The target was AmmeMemoRadiSam system protein A, from bacteria.

Target sequence: MPDTDFGTTLLALARTAIAHRLGRGPAPVIPDDPRLHEKGATFITLAKDGELRGCIGSLRRSRELGEDVIHNALAAAFEDSRFEPLAPEELGAVAIEVSILSEPEFLDFFGEEELLAQLRPGEDGLIIFSGCHSATFLPQVWEQLPEPRQFLAALKHKAGLPTNREVVELMAARYHVEKFKETEREPS

Starting minibinder sequence: MTEEEILEEMEKYFNIIQKYFPDMSKDEIIDEFKEFAKQVIGAGLTYYVDDDDDDEKSLLERLLKMLKWFYRLMMQRFRRKLKAKQ

Backbone model:
Amino acid sequence: MPDTDFGTTLLALARTAIAHRLGRGPAPVIPDDPRLHEKGATFITLAKDGELRGCIGSLRRSRELGEDVIHNALAAAFEDSRFEPLAPEELGAVAIEVSILSEPEFLDFFGEEELLAQLRPGEDGLIIFSGCHSATFLPQVWEQLPEPRQFLAALKHKAGLPTNREVVELMAARYHVEKFKETEREPS
Amino acid sequence: MTEEEILEEMEKYFNIIQKYFPDMSKDEIIDEFKEFAKQVIGAGLTYYVDDDDDDEKSLLERLLKMLKWFYRLMMQRFRRKLKAKQ
């Protein structure tokens, strides 16, 4: 009910920011909603004709949520090195998705087998760390690595940790991603 | 919780940890916690910055959260020591 308004607000911030940079509208204004002013981490995904057109996000909760949406929307549209900067003619052809990363939940486990048992394939984003070694996988990595053992081994490799034996003081936290996607293919 | 209550709770955790690790001074435990907090912040689990939305109480609440995580890590270390003796 009213919570669809929050998703609509996030999507409008992203679109307004991009449009404004292209000279096609007013500057985005972040509403007073307290949730927009708490620290958050987001990803902005642009799709064109069903294909990836840009995707930039934050893994750290260092900016206010509304600011992070605006920042990442501009980065996804104009600063994703995989793609040319978005042209004004493309504005009406892109669909925007805003993803919000939840606050990480520190995991309690004794040994890596207990960690593996807690993982929820297809759902969990996972952060691991041990000393100065750390790495994060977003939940979509499960699509490529659906088996928890393979998922954790690949994440340990990304962190620069041994994959062929248990890491004695491995620490971990999980998070989830809430997604809001535009319905722009339904103009009236 | 008030700021005073948060600080008192933090002191209780340091005292509990020291009971399980009597070879460590309180200062050594605090130093270990500081290093743990750096790892947690560096891994992106939380942040430790002052901004317009945070008061001192909110910053202390995040420190207490990290200290509770540190306590859980220290209890895991203690459990390993017990298993190694068996």

All structures and mutational effects described here came from computation, not from experiment.

## Step 1: Val40

The first mutation put alanine in place of Val40, a residue in the binder's second helix that rested against the target's Phe129. It was predicted to be helpful, and the variant became the parent, the design on which the next mutations were made.

Ala40 only grazed Phe129, but the binder's Phe36, a helical turn away, now packed against that ring. Trimming the branched valine may have let the helix settle so that the two aromatic side chains could meet.

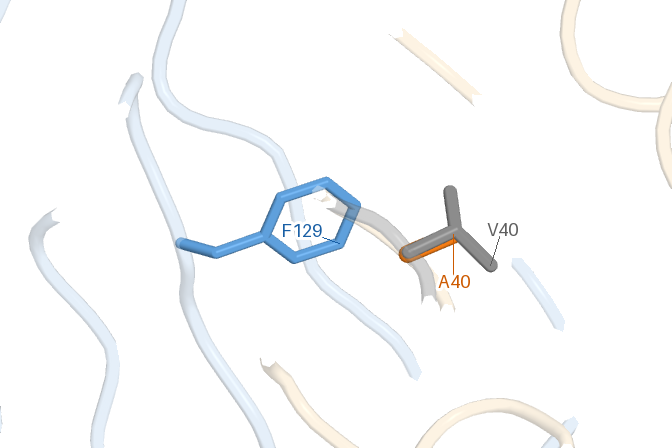
Alanine in place of Val40 beside the target's Phe129, with the old side chain in gray, the new one in orange and the target residue in blue. Only one of the repeated predictions is pictured each time, with dashes for its possible hydrogen bonds; only those that persist from model to model count as bonds in the text.

## Step 2: Gly44

Aspartate went in place of Gly44, a binder loop residue in light contact with the target's Arg60, Arg61, Pro104 and Ile127. This was predicted to be very harmful, and the parent was kept.

The variant could not be placed on the target with confidence. Nearby arginines might seem to invite an acid, but glycine fits spaces and backbone angles that other residues cannot, and the loop probably depended on one of those properties.

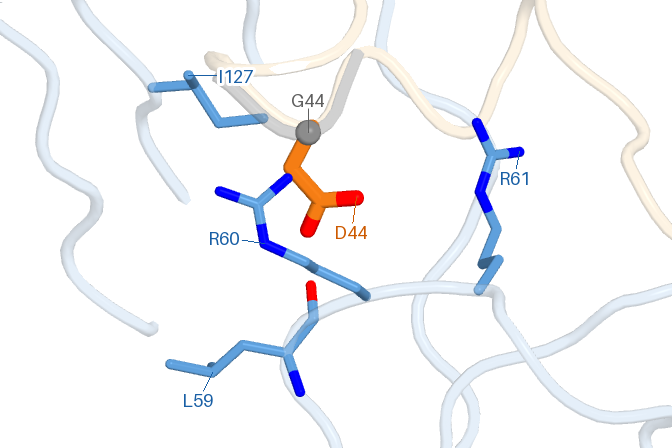
Aspartate in place of Gly44, overlaid on the parent's pose, with the target's Leu59, Arg60, Arg61 and Ile127.

## Step 3: Ala43 and Thr46

This step combined tryptophan in place of Ala43 with tyrosine in place of Thr46. Ala43, in the second helix, sat against the target's Phe129, while Thr46, in the loop, brushed the target's Arg61. The pair was predicted to be severely harmful and was dropped.

No reliable binding arrangement emerged. Tryptophan may have been too large for the space that alanine's methyl group occupied, although the tyrosine could also have contributed.

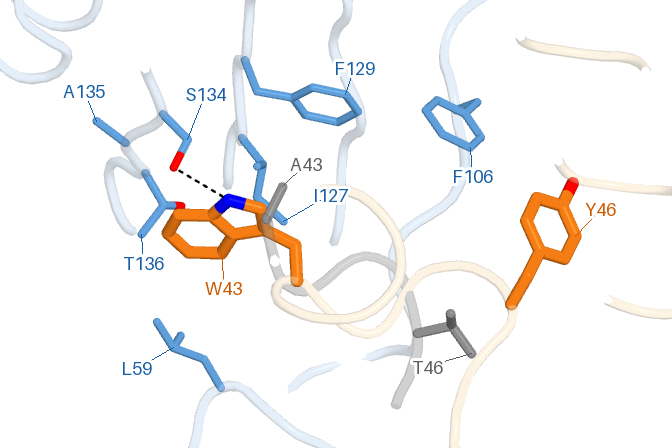
Tryptophan in place of Ala43 and tyrosine in place of Thr46, with target residues including Phe106, Ile127 and Phe129.

## Step 4: Asp53 and Arg79

Lysine was put in place of Asp53, a loop residue with no lasting target contact, and methionine in place of Arg79, which lay against the target's Phe110 from the binder's third helix. Together they were predicted to be harmful, so neither was retained.

Lys53 also made no lasting contact, and Met79 still met Phe110. The binder's Gln76 gained a hydrogen bond to the target backbone at Phe109, but its Gln39 and Arg72 lost theirs at Gly131 and Phe106, and its Phe36 came off Phe106. Both mutations altered charge, which may have shifted the binder, though their own contacts did not explain the result.

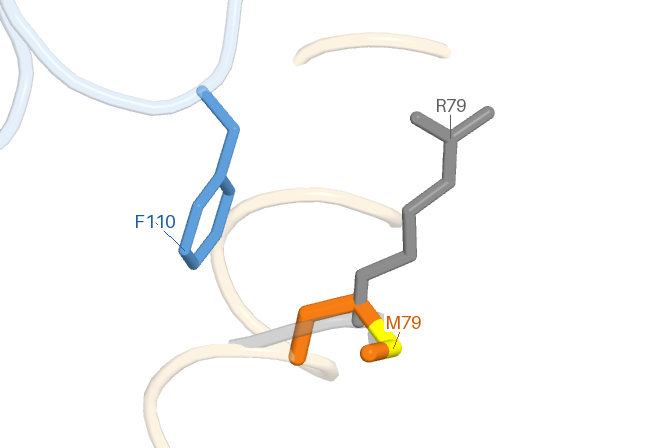
Methionine in place of Arg79, next to the target's Phe110.

## Step 5: Tyr47

Next came aspartate in place of Tyr47, a loop residue that leaned on the target's Lys39. The mutation was predicted to be harmless but offered no clear gain, and the parent kept its tyrosine.

Asp47 made only glancing contact with the target's Lys39, Arg61 and Ser62. The aromatic packing was apparently dispensable, or a loose attraction to the nearby positive charges made up for it.

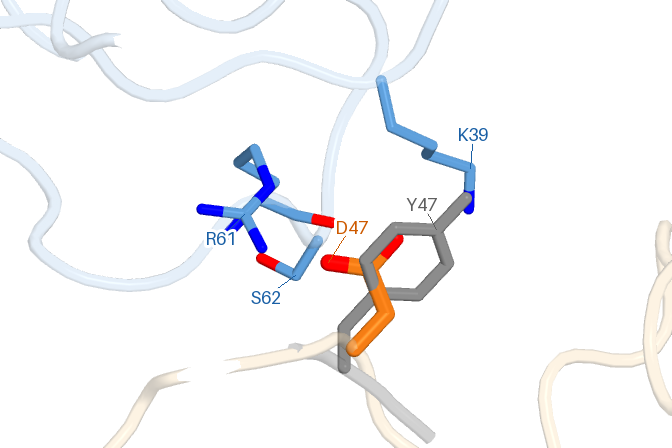
Aspartate in place of Tyr47, with the target's Lys39, Arg61 and Ser62.

## Step 6: Gly42 and Arg72

The binder received asparagine in place of Gly42 and isoleucine in place of Arg72. In the second helix, the backbone of Gly42 hydrogen-bonded to the target's Arg60. In the third, Arg72 packed against the target's Phe106, hydrogen-bonded to its backbone and formed a salt bridge with Asp108. The combination was predicted to be helpful and became the new parent.

Asn42 preserved the backbone bond to Arg60. Ile72 gave up arginine's polar interactions and lay against Phe106 and Asp108, while the binder's Gln76 gained a hydrogen bond to the target's Phe109 backbone. A compact hydrophobic side chain may have covered Phe106 at less cost than a long, flexible one, but neither mutation was tested alone.

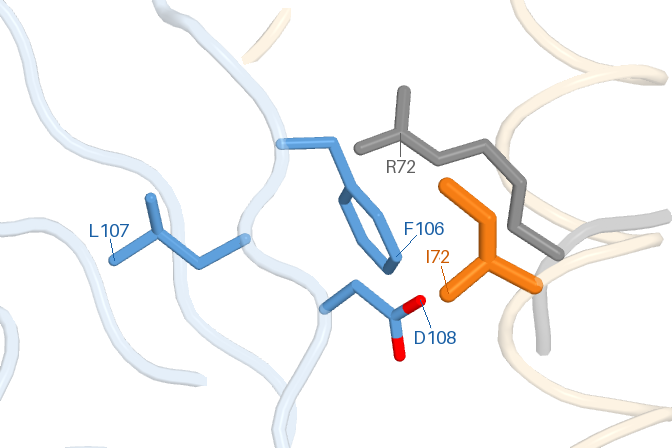
Isoleucine in place of Arg72, with the target's Phe106, Leu107 and Asp108.

## Step 7: Phe36 and Ala43

Two mutations fell in the second helix: glutamate in place of Phe36 and isoleucine in place of Ala43. Phe36 touched the target's Phe106, Phe129 and Met171, and Ala43 also touched Phe129. Predicted to be highly harmful, the pair was discarded.

The model found no dependable position for this binder. Replacing an aromatic ring with a charge among hydrophobic residues was probably costly, and the branched isoleucine may have added crowding. Either could have been enough.

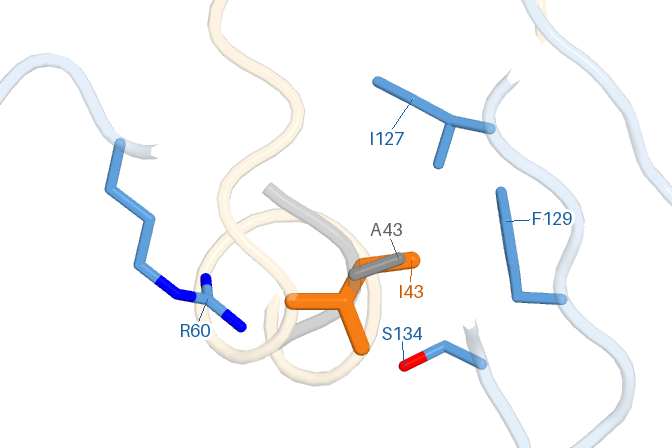
Isoleucine in place of Ala43, overlaid on the parent's pose, with the target's Arg60, Ile127, Phe129 and Ser134.

## Step 8: Ala40 and Asp52

Leucine was introduced in place of both Ala40, which lightly touched the target's Phe129, and Asp52, a loop residue without a stable target contact. The result was predicted to be very harmful, and the parent stood.

Leu40 packed against Phe129, and Leu52 found no steady partner. However, the binder's Gln39 lost its hydrogen bond to the target's Gly131 backbone, and its Leu45 lost contact with the target's Phe106. Read alongside step 1, this suggested that bulk at position 40 disturbed neighbouring contacts, though removing the loop's charge may also have mattered.

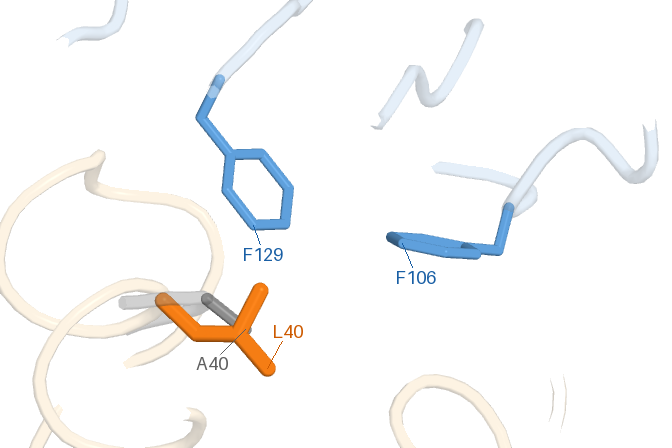
Leucine in place of Ala40, with the target's Phe106 and Phe129.

## Step 9: Thr46 and Arg79

Here tryptophan went in place of Thr46, which skimmed the target's Arg61, and phenylalanine in place of Arg79, which rested on the target's Phe110. These mutations were predicted to be strongly harmful and were not carried forward.

Trp46 only brushed the target's Arg60, and Phe79 stayed on Phe110. The binder's Leu45 moved from the target's Phe106 to Pro104, its Tyr47 gained contact with Arg61, and its Arg80 lost a salt bridge to Glu169. The new rings seem to have rearranged the interface without adding much, and their separate effects were unknown.

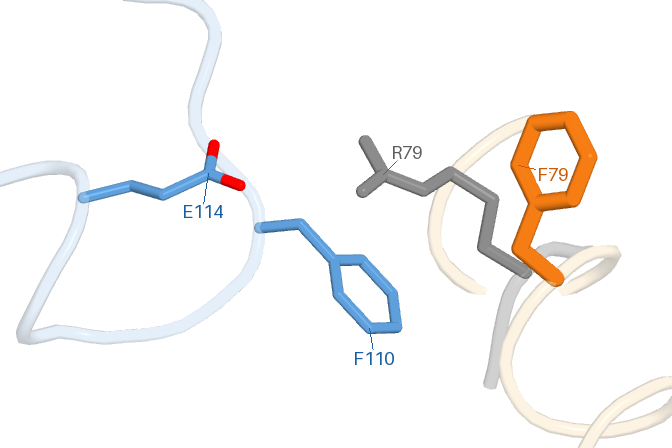
Phenylalanine in place of Arg79, with the target's Phe110 and Glu114.

## Step 10: Ala43 and Trp69

Leucine in place of Ala43 was paired with aspartate in place of Trp69. The alanine contacted the target's Phe129, and the tryptophan, in the third helix, covered the target's Phe106. The variant was set aside because the changes were predicted to be very harmful.

No trustworthy complex was obtained. A short, charged aspartate would be a poor cover for a phenyl ring, and leucine may have overfilled position 43, but this step could not separate the two explanations.

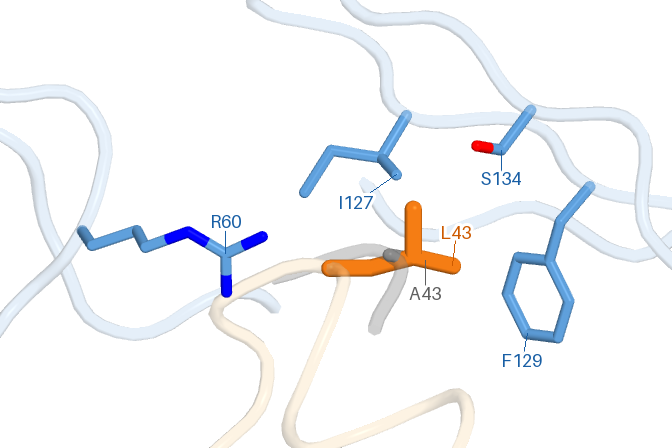
Leucine in place of Ala43, with the target's Arg60, Ile127, Phe129 and Ser134.

## Step 11: Thr46 and Leu73

This step put methionine in place of Thr46, at the edge of the target's Arg61, and alanine in place of Leu73, which met the target's Glu169 and Met171 from the third helix. The pair was predicted to be helpful, and both mutations entered the parent.

Met46 still only grazed Arg61, and Ala73 kept the Met171 contact. The binder's Tyr47 and Gln76 gained packing against the target's Arg61 and Phe109, respectively. Its Gln39 lost the hydrogen bond to Gly131, and its Arg77 stopped packing against Glu169 while keeping their salt bridge. A smaller residue at position 73 may have let the helix seat better, although methionine's share could not be ruled out.

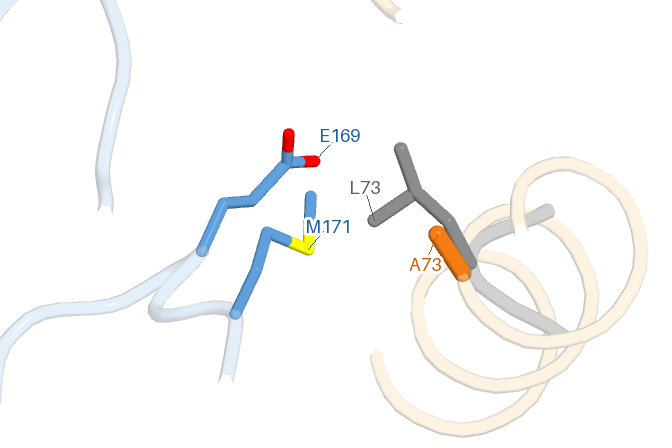
Alanine in place of Leu73, with the target's Glu169 and Met171.

## Step 12: Gln39 and Arg77

Valine went in place of Gln39, a second-helix residue lying against the target's Phe129 and Gly131, and lysine in place of Arg77, which formed a salt bridge with the target's Glu169. This was predicted to be severely harmful, leaving the parent unchanged.

Val39 kept glutamine's packing partners, but Lys77 had no persistent contact. The binder's Ala73 and Gln76 also lost their packing against the target's Met171 and Phe109. Lysine preserves charge but lacks arginine's reach and broad hydrogen-bonding group, so the third helix may have lost an anchor. Valine's poor fit to helices was another possible cause.

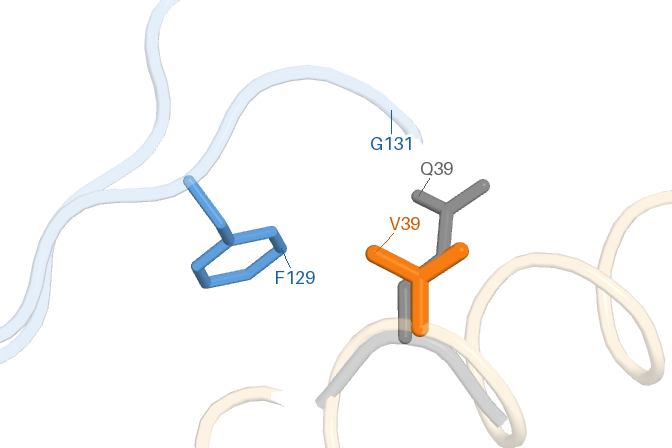
Valine in place of Gln39, with the target's Phe129 and Gly131.

## Step 13: Gln39 and Trp69

The next variant carried asparagine in place of Gln39, which touched the target's Phe129 and Gly131, and leucine in place of Trp69, which touched its Phe106. The two were predicted to be highly harmful and were rejected.

Both new residues kept those partners, but contacts shifted along the third helix. The binder's Gln76 left the target's Phe109 to hydrogen-bond with the Leu107 backbone, while its Arg80 stopped packing against Val168 and engaged Phe109. The smaller side chains may have filled the interface less well, even with the same neighbours.

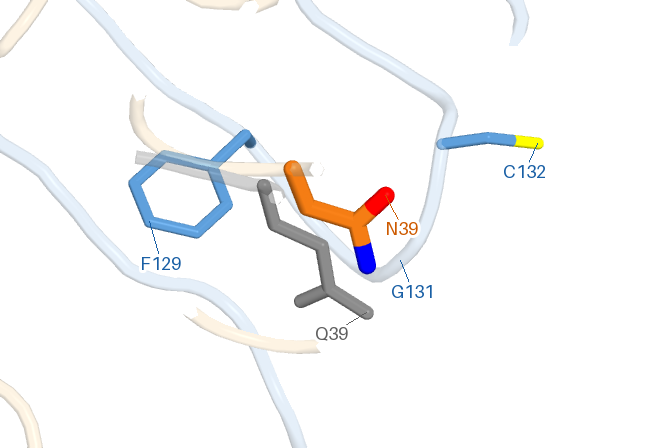
Asparagine in place of Gln39, with the target's Phe129, Gly131 and Cys132.

## Step 14: Ala40 and Trp69

Leucine in place of Ala40 was now combined with tyrosine in place of Trp69. In the parent, Ala40 grazed the target's Phe129 and Trp69 lay on its Phe106. The combination was predicted to be very harmful, and it was not kept.

Leu40 pressed against both phenylalanines, and Tyr69 stayed on Phe106. The binder's Leu45 traded Phe106 for the target's Pro104 and lost its backbone hydrogen bond to Arg61. Leu45 had also left Phe106 in step 8, suggesting that Leu40 displaced it, though the tyrosine may have done damage too.

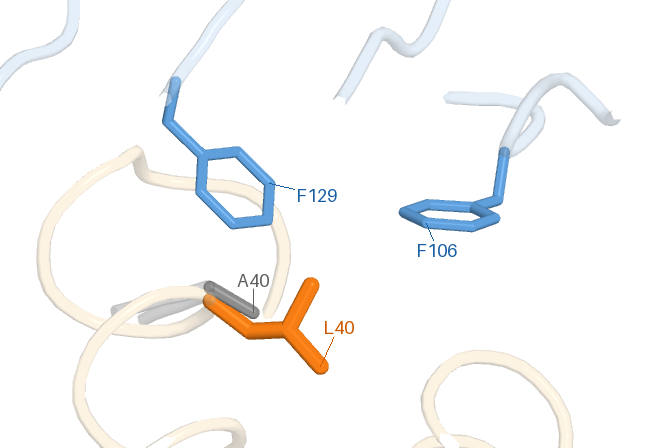
Leucine in place of Ala40, shown with the target's Phe106 and Phe129.

## Step 15: Ala43

Aspartate was put in place of Ala43, whose methyl group sat against the target's Phe129. This single mutation was predicted to be severely harmful, and the parent was retained.

The binder no longer adopted a convincing pose. Unlike the earlier changes at position 43, this one stood alone, so the effect was its own. A tight, nonpolar site would account for all the variants tried there.

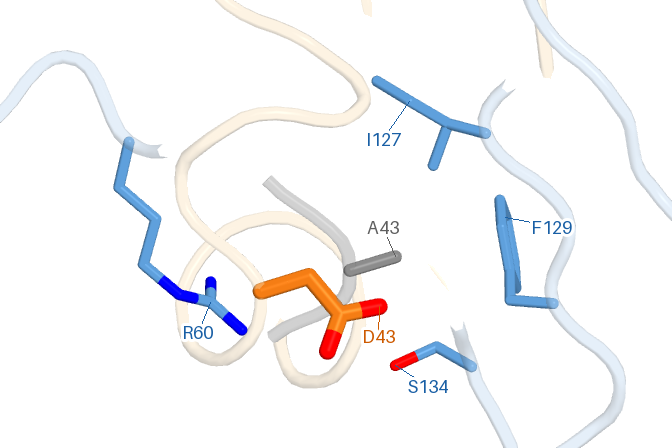
Aspartate in place of Ala43, overlaid on the parent's pose, with the target's Arg60, Ile127, Phe129 and Ser134.

## The resulting design

The best design came from step 11 and was predicted to be far better than the start. It carried alanine in place of Val40, asparagine in place of Gly42, methionine in place of Thr46, isoleucine in place of Arg72 and alanine in place of Leu73.

Final sequence: MTEEEILEEMEKYFNIIQKYFPDMSKDEIIDEFKEFAKQAINAGLMYYVDDDDDDEKSLLERLLKMLKWFYIAMMQRFRRKLKAKQ

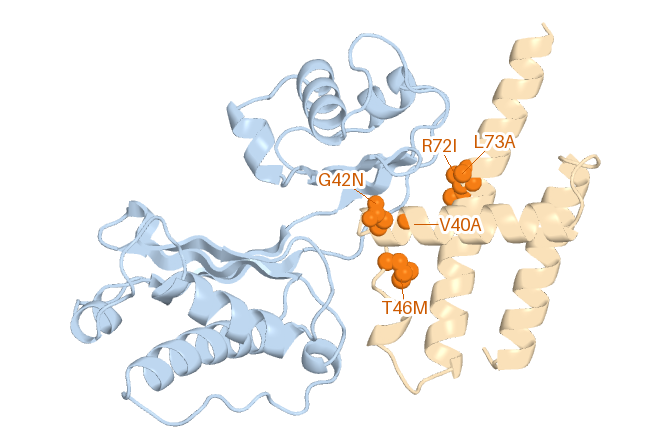
The whole final complex, with the target in pale blue, the binder in pale orange and the side chains that differ from the start as orange spheres.

## What the predictions favored

The predictions favored close hydrophobic cover of the target's Phe106, Ile127, Phe129 and Met171. The binder supplied it with aromatic Phe36 and Trp69, aliphatic Leu45 and Ile72, and alanines at positions 43 and 73. Single mutations supported alanine at positions 40 and 43 and glycine at 44, whereas Ile72 and Ala73 were only tested alongside other changes.

Around that core, the favored binder used backbone hydrogen bonds from Ile41, Asn42 and Leu45 to the target's Arg60 and Arg61, and glutamines at 39 and 76 to meet its Phe129 and Phe109. Long basic side chains matched the target's acids: Lys65 with Glu103, Arg79 with Asp108, and Arg77 and Arg80 with Glu169. Binder positions 79, 80 and 83 also covered the target's Phe110, while position 47 tolerated aspartate.

The clearest thing to avoid was aspartate at binder position 43 or 44. With less certainty, because the mutations came in pairs, the predictions also disfavored bulky residues at 40 and 43, aromatic rings at 46, and replacement of Phe36, Gln39, Trp69, Arg77 or Arg79.